How can a small protein grip a surface that is partly greasy and partly charged? The site on this target, a bacterial chemoreceptor zinc-binding domain-containing protein, is mostly helical and mixes aromatic and aliphatic side chains with acids and bases. A binder has to cover the nonpolar parts while giving any polar group it buries a partner. Here an 82-residue minibinder meets the site with two helices.

Target sequence: MIAETLFGIGKDLFGIFSKLDERRLQRTVRVAEYFSNLAQIIEDTSAYLKQGDYPHGECENLRFHATKMKGTIGDLIGEGEAEAYANRVMDVWEIEQMHAELIGVSPQEREDKLKILDEAAGYFRGVAAHLRVMS

Starting binder: SKLEIKLAKLEKIIEELKTELRANNRIYLRLANLINAGKASDHEEDLADELDIYLKALRRMFIDWRIYYNQVKQKYEAEKAQ

A model of the two together, with the target as the first chain:
Amino acid sequence: MIAETLFGIGKDLFGIFSKLDERRLQRTVRVAEYFSNLAQIIEDTSAYLKQGDYPHGECENLRFHATKMKGTIGDLIGEGEAEAYANRVMDVWEIEQMHAELIGVSPQEREDKLKILDEAAGYFRGVAAHLRVMS
Amino acid sequence: SKLEIKLAKLEKIIEELKTELRANNRIYLRLANLINAGKASDHEEDLADELDIYLKALRRMFIDWRIYYNQVKQKYEAEKAQ
């Protein structure tokens, strides 16, 4: 659920930002840092889940980044779209559900199930990397 | 079985908490957007602070009920394996 949601959001944003005109991205450093931080939080979440641990701080950081999304990218992707993505990211309680579903699962099966979350982080890192090259 | 009935009751409690968390997260996000834009009244800032505390309490309850559910589920699965 949340892993597929983050993957979908990351993929959508990668497509949008890969096609944006460089002249329209006047604050690329701030936006790049936002996505780099989001990617890091998702990677740390995945790392905790792979160990069978609950990512307490990472859930709070995801919630915080959801509250900043509209203000950071709303004027670039549309205010309504940014708000819709933020609402979905705000449901961090789904990470607790994912943690519970991974209990009793082998380490290899955890890695397989968390691969989509890792790919989501890759998309957000890709946005950040692209923006840094443009700046 | 008694464990099956208990699991069903726990699932209902957990689903009610998810609904409450989702609804209040949306309200909180709207308030956070107003605050970040500098458009929130003093009352709206106070409400956001109170809701933040409430949401943290709801998440703590969700974590606790999820842990208990997993314990009951493990007992059920162990009994089915025997």

All structures and outcomes below are computed predictions, and none has been checked by experiment. Each variant is made from, and compared with, the best design so far, called the current lead. Swaps always refer to binder residues.

## Variant 1

Problem: What does Arg22Lys, in helix 1, do to the starting design?

Solution: It is predicted to impair binding greatly. Arg22 lies against the target's Trp93, where a flat guanidinium group can suit an aromatic ring. The variant cannot be placed reliably on the target, so its contacts offer no explanation. The starting design remains the lead.

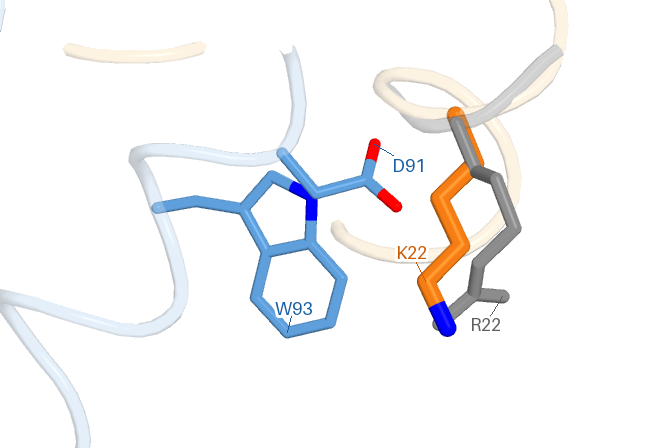
Arg22Lys laid onto the earlier design's pose near Asp91 and Trp93, with the old side chain gray, the new one orange and target residues blue. In every panel, a dashed line is a polar contact in that particular model; some don't hold up in repeat predictions, and the text doesn't count them.

## Variant 2

Problem: How does Lys2Glu + Arg66Ala compare with the starting design?

Solution: This pair is predicted to bind far better. Position 2 has no lasting target contact either way. In helix 2, Arg66 rests on the target's Ala100, which Ala66 only grazes. Meanwhile the binder's Ile67 gains contact with target Ala100 and Ile103, and its Arg59 settles against Glu96. Removing a long, charged side chain may let these surfaces close up, but neither swap is tested alone. Both carry forward in the new lead.

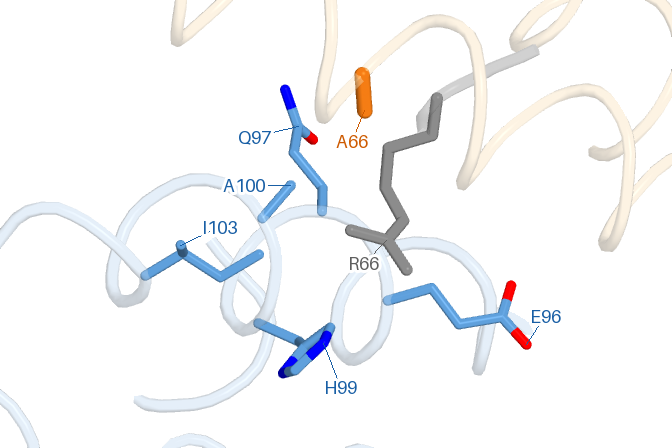
Arg66Ala with target Glu96, Gln97, His99, Ala100 and Ile103.

## Variant 3

Problem: Arg59Lys exchanges one base for another in helix 2. What follows?

Solution: The swap is predicted to impair binding. Arg59 hydrogen-bonds to the target's Tyr54, forms salt bridges with Glu60 and Glu96, and leans on Val92. Of these, lysine keeps only the bridge to Glu60. Its compact amino group probably cannot span the partners that a broad guanidinium reaches. Arg59 stays.

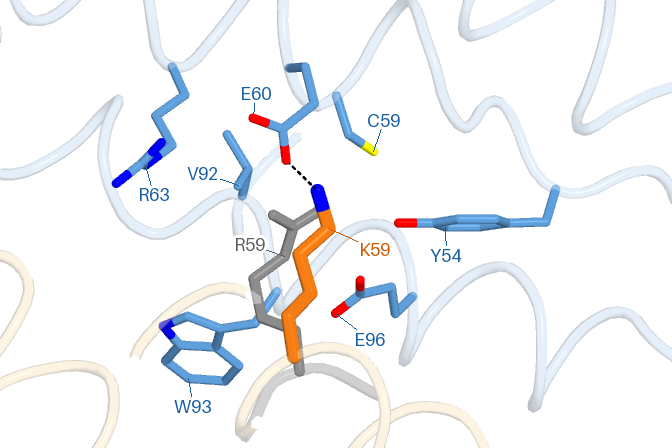
Arg59Lys with target residues including Tyr54, Glu60, Val92 and Glu96.

## Variant 4

Problem: What is the effect of Asn70Lys, further along helix 2?

Solution: Predicted binding is essentially unchanged. Asn70 touches the target's Glu101. Lysine also reaches Ala100 and Ile103 and hydrogen-bonds to the Glu101 backbone, while the binder's Gln74 gains a bond to the Ile103 backbone. The cost of ordering a flexible side chain may offset these additions. The swap is not kept.

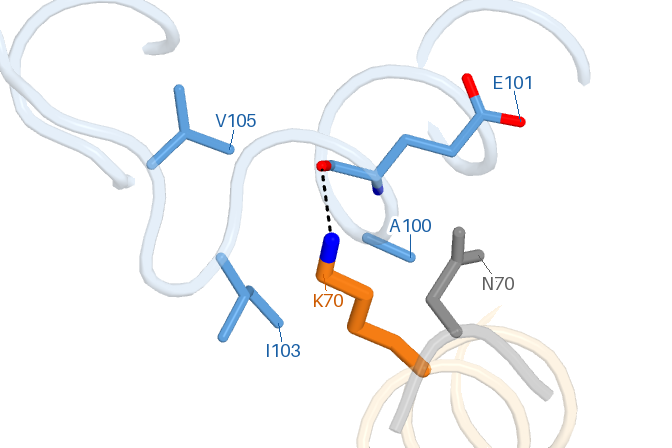
Asn70Lys with target Ala100, Glu101, Ile103 and Val105.

## Variant 5

Problem: How does the binder fare with Arg26His in helix 1?

Solution: It is predicted to bind worse. Arg26 lies along the target's Asn87, hydrogen-bonds to its backbone and pairs with Asp91. Histidine still touches Asn87 but makes neither polar link, plausibly because it is shorter and mostly uncharged. The lead keeps Arg26.

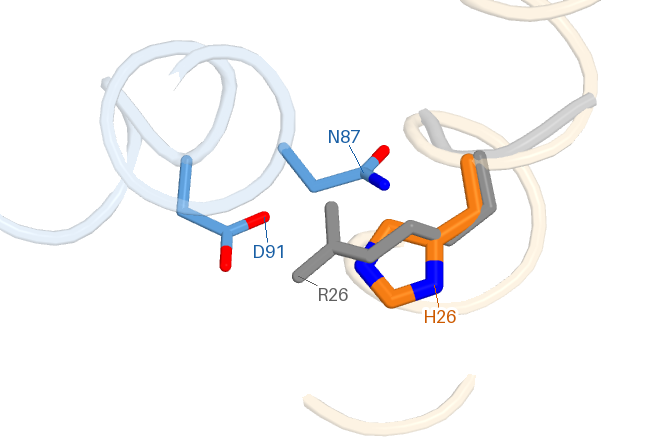
Arg26His with target Asn87 and Asp91.

## Variant 6

Problem: What happens with Arg26Val + Leu29His, both in helix 1?

Solution: The pair is predicted to impair binding severely, and no trustworthy bound arrangement emerges. Valine cannot supply arginine's polar links to the target's Asn87 and Asp91. Leu29 nestles among target Thr67, Ala86, Asn87 and Met90, a largely nonpolar spot that may suit histidine poorly. Either swap or both could be responsible, and neither is kept.

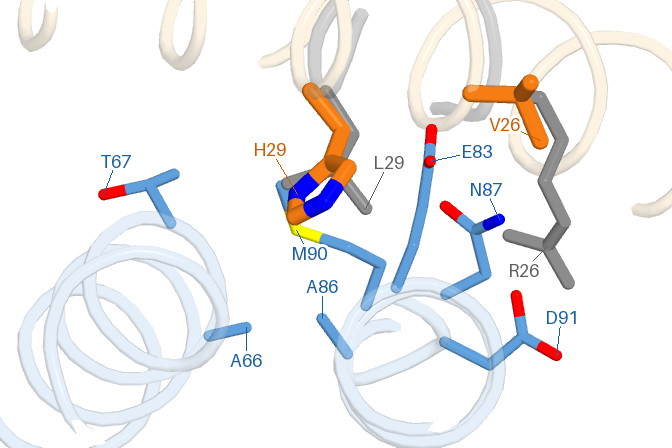
Arg26Val + Leu29His with target residues including Thr67, Ala86, Asn87, Met90 and Asp91.

## Variant 7

Problem: Tyr28His substitutes one ring for another in helix 1. What is the result?

Solution: The variant is predicted to bind much worse. Tyr28 sits against the target's Met90, whereas the smaller, more polar histidine hardly reaches it. Elsewhere, the binder's Arg59 loses its hydrogen bond to Tyr54, and its Asp52 comes near the like-charged Glu60. The larger ring may both cover the methionine and help seat the binder. Tyr28 stays.

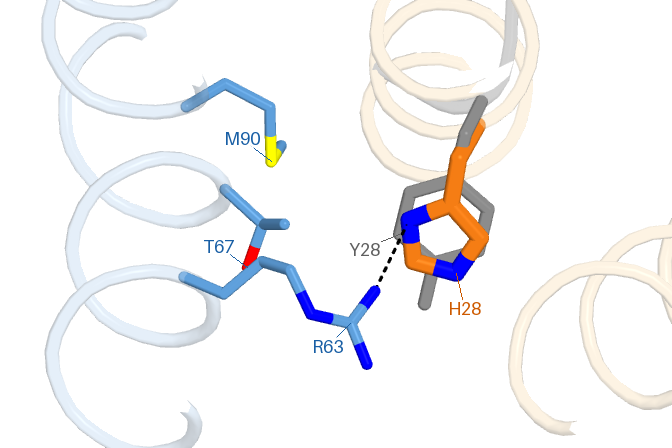
Tyr28His with target Arg63, Thr67 and Met90.

## Variant 8

Problem: What does Ile63His do in helix 2?

Solution: It is predicted to improve binding. Ile63 contacts the target's Glu96. Histidine keeps that contact, meets Tyr54 and hydrogen-bonds to His99. The binder's Gln74 also gains a bond to the Ile103 backbone, although Arg59 loses its close packing with Glu96. A ring that can both pack and hydrogen-bond seems to suit these aromatic and polar neighbors. His63 joins the current lead.

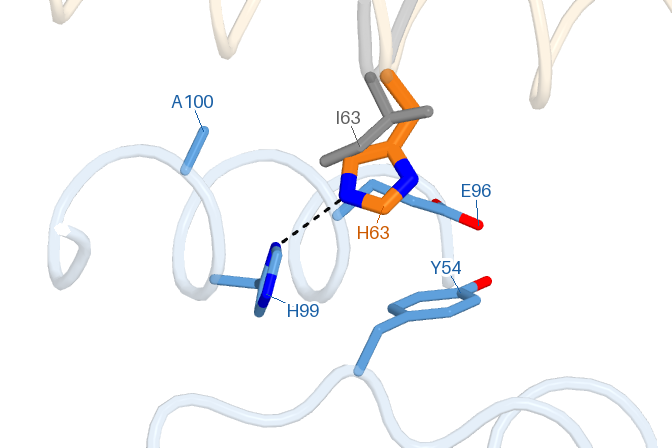
Ile63His with target Tyr54, Glu96, His99 and Ala100.

## Variant 9

Problem: Glu44Gln removes a negative charge from helix 2. How does predicted binding respond?

Solution: It stays about the same. Neither side chain makes a persistent contact with the target, so this charge probably matters little to the interface. The lead is unchanged.

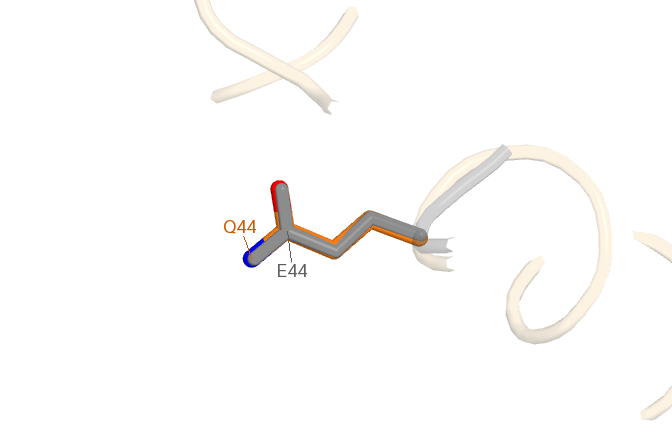
Glu44Gln, with no target residue close enough to be drawn.

## Variant 10

Problem: What comes of Leu55Asp, which puts an acid into helix 2?

Solution: The variant is predicted to bind about as well as the current lead. Leu55 only brushes the target's Arg63, while aspartate forms a salt bridge with it. The binder's Asn25 and Tyr28 also engage Arg63, and its Lys56 pairs with Glu60. Stripping water from the charged groups may cost as much as these links return. The swap is not kept.

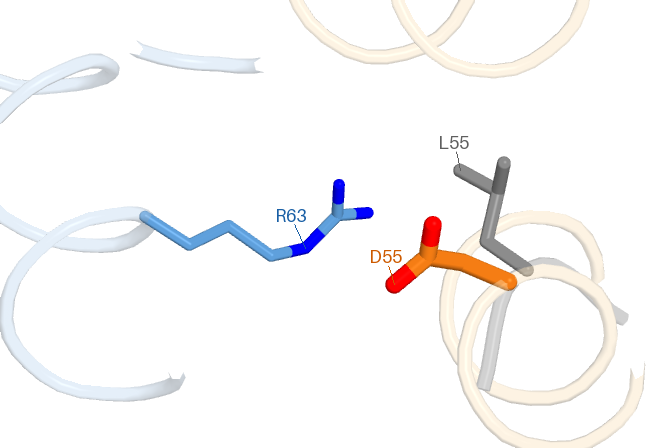
Leu55Asp with target Arg63.

## Variant 11

Problem: Leu21Ala + Gln74Asn shortens a side chain in each helix. How does it fare?

Solution: This combination is predicted to bind worse. Ala21 still touches the target's Trp93 but offers less surface than leucine, and Asn74 loses the bond to the Ile103 backbone. The binder's Arg22 leaves Trp93, its Arg59 shifts from Val92 to Trp93, and its Lys18 bonds to Gln97. This variant alone cannot apportion the loss between the swaps. Both are dropped.

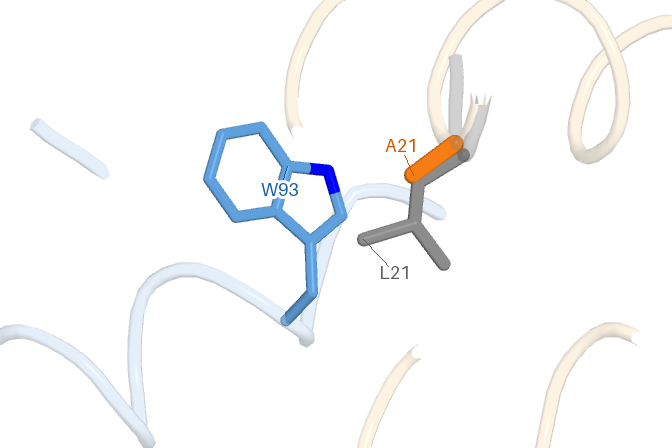
Leu21Ala with target Trp93.

## Variant 12

Problem: Arg22Lys is now made in the current lead, which carries Glu2, His63 and Ala66. What happens?

Solution: No appreciable change in binding is predicted. Lysine lies against the target's Trp93 just as arginine does. Since the same swap fares so poorly in the starting design, its effect appears to depend on the background, and the revised interface may simply be more tolerant. Arg22 stays.

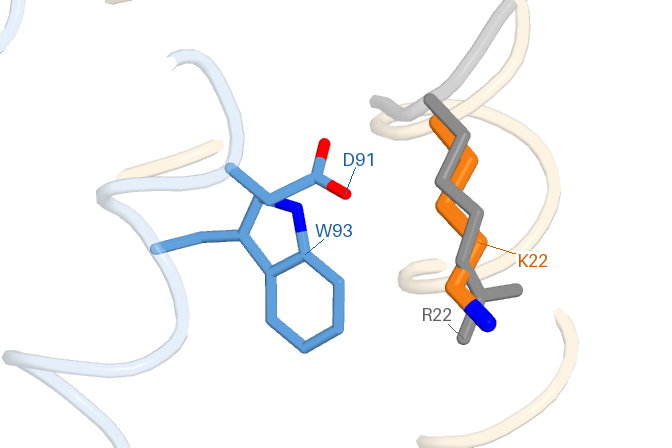
Arg22Lys with target Asp91 and Trp93.

## Variant 13

Problem: What is the outcome of Asn25Ser + Gln74Arg?

Solution: Together they leave predicted binding roughly level. In helix 1, Asn25 rests on the target's Met90 and hydrogen-bonds to its backbone and to Asp91; serine scarcely reaches either. Arg74 trades the Ile103 backbone bond for one to the Glu101 backbone and touches Gly104. The swaps may each matter little, or they may cancel. Neither carries forward.

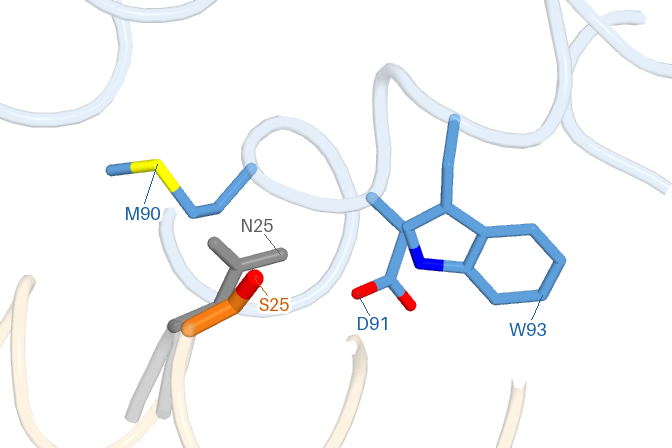
Asn25Ser with target Met90, Asp91 and Trp93.

## Variant 14

Problem: What does Leu21Ala do by itself?

Solution: The single swap is predicted to impair binding. Alanine still touches the target's Trp93, but the binder's Lys18 and Arg22 leave the ring, linking instead to Gln97 and Asp91, and Arg59 loses Val92. Leucine's bulk appears to organize the packing around the tryptophan. This swap could thus account for the loss in variant 11 without Gln74Asn. Leu21 stays.

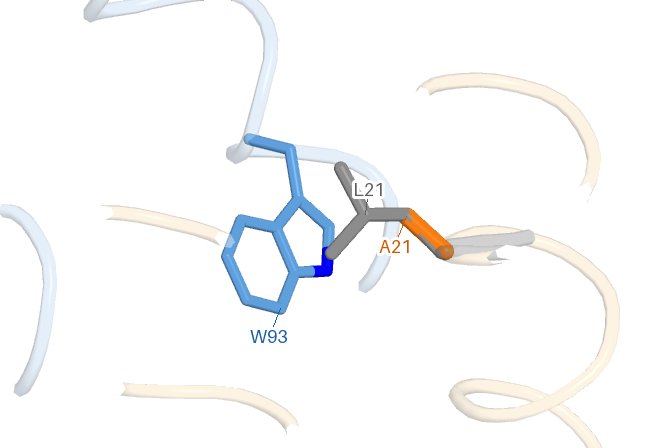
Leu21Ala with target Trp93.

## Variant 15

Problem: Asn33Leu makes a position in helix 1 nonpolar. What follows?

Solution: The modelled binding hardly changes. Asn33 touches the target's Lys70, and leucine touches both Lys70 and Glu83. The binder's His63 also nestles against His99. Charged neighbors probably offer leucine little nonpolar surface to bury. The lead keeps Asn33.

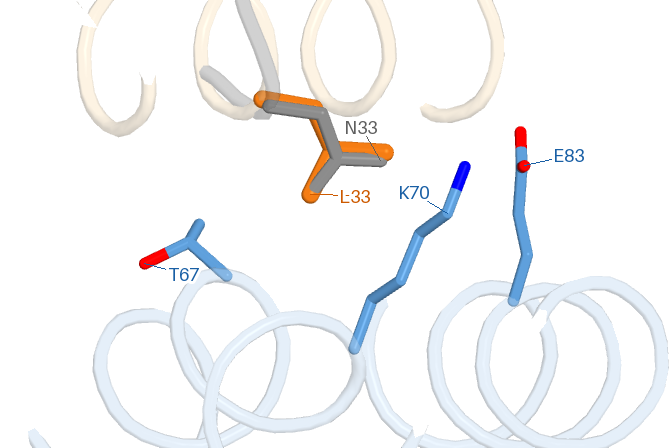
Asn33Leu with target Thr67, Lys70 and Glu83.

## Variant 16

Problem: How does Leu21Ala + Asn25Lys, both in helix 1, compare with the current lead?

Solution: It is predicted to bind far worse. Lys25 touches the target's Met90 and bonds to the Met90 and Asp91 backbones. However, the binder's Ala21, Lys18 and Arg22 all lose Trp93, and its Arg59 loses the bond to Tyr54. The drop exceeds that of Leu21Ala alone, suggesting that lysine adds a penalty in this background, perhaps by displacing the helix. Neither swap is kept.

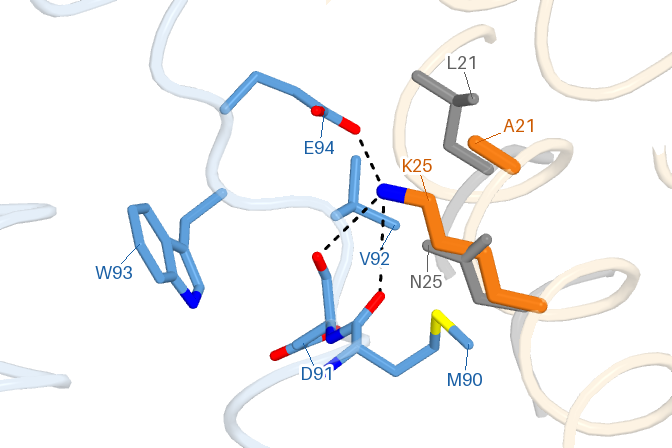
Leu21Ala + Asn25Lys with target Met90, Asp91, Val92, Trp93 and Glu94.

## The resulting design

The best design overall is variant 8, which carries Lys2Glu + Ile63His + Arg66Ala. It is predicted to bind far better than the starting design, with a confidently modelled interface.

Final binder: SELEIKLAKLEKIIEELKTELRANNRIYLRLANLINAGKASDHEEDLADELDIYLKALRRMFHDWAIYYNQVKQKYEAEKAQ

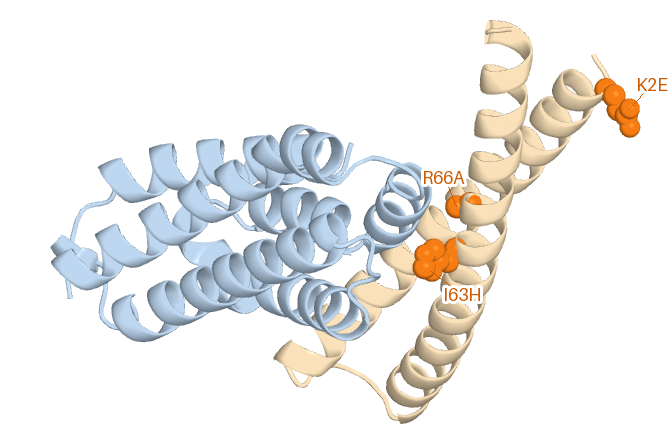
The whole final complex, with the target pale blue, the binder pale orange and the side chains that differ from the start as orange spheres.

## What this target wants

In helix 1, the predictions favor substantial nonpolar cover for the target's Trp93 and Met90: leucine at binder position 21, flanked by the long side chains of Lys18 and Arg22, and a large aromatic ring at 28. Leu29 fills the patch by target Thr67 and Ala86, though it is never changed alone. Arginine is favored at 26, where it reaches the target's Asn87 backbone and Asp91.

In helix 2, they favor arginine at 59 to link target Tyr54, Glu60 and Glu96, and histidine at 63 to pack and hydrogen-bond beside Tyr54 and His99. A small residue at 66, with Ile67 against target Ala100 and Ile103, also belongs to the favored design, although that gain comes together with Lys2Glu.

The predictions argue against shrinking Leu21, especially alongside lysine at 25, against histidine at 26 or 28, and against lysine at 59. Lysine at 22 is tolerated only in the improved background. Extra contacts from positions 33, 55 and 70 bring no predicted gain, so preserving the packing around Trp93 and Met90 and the polar links of Arg26 and Arg59 comes first.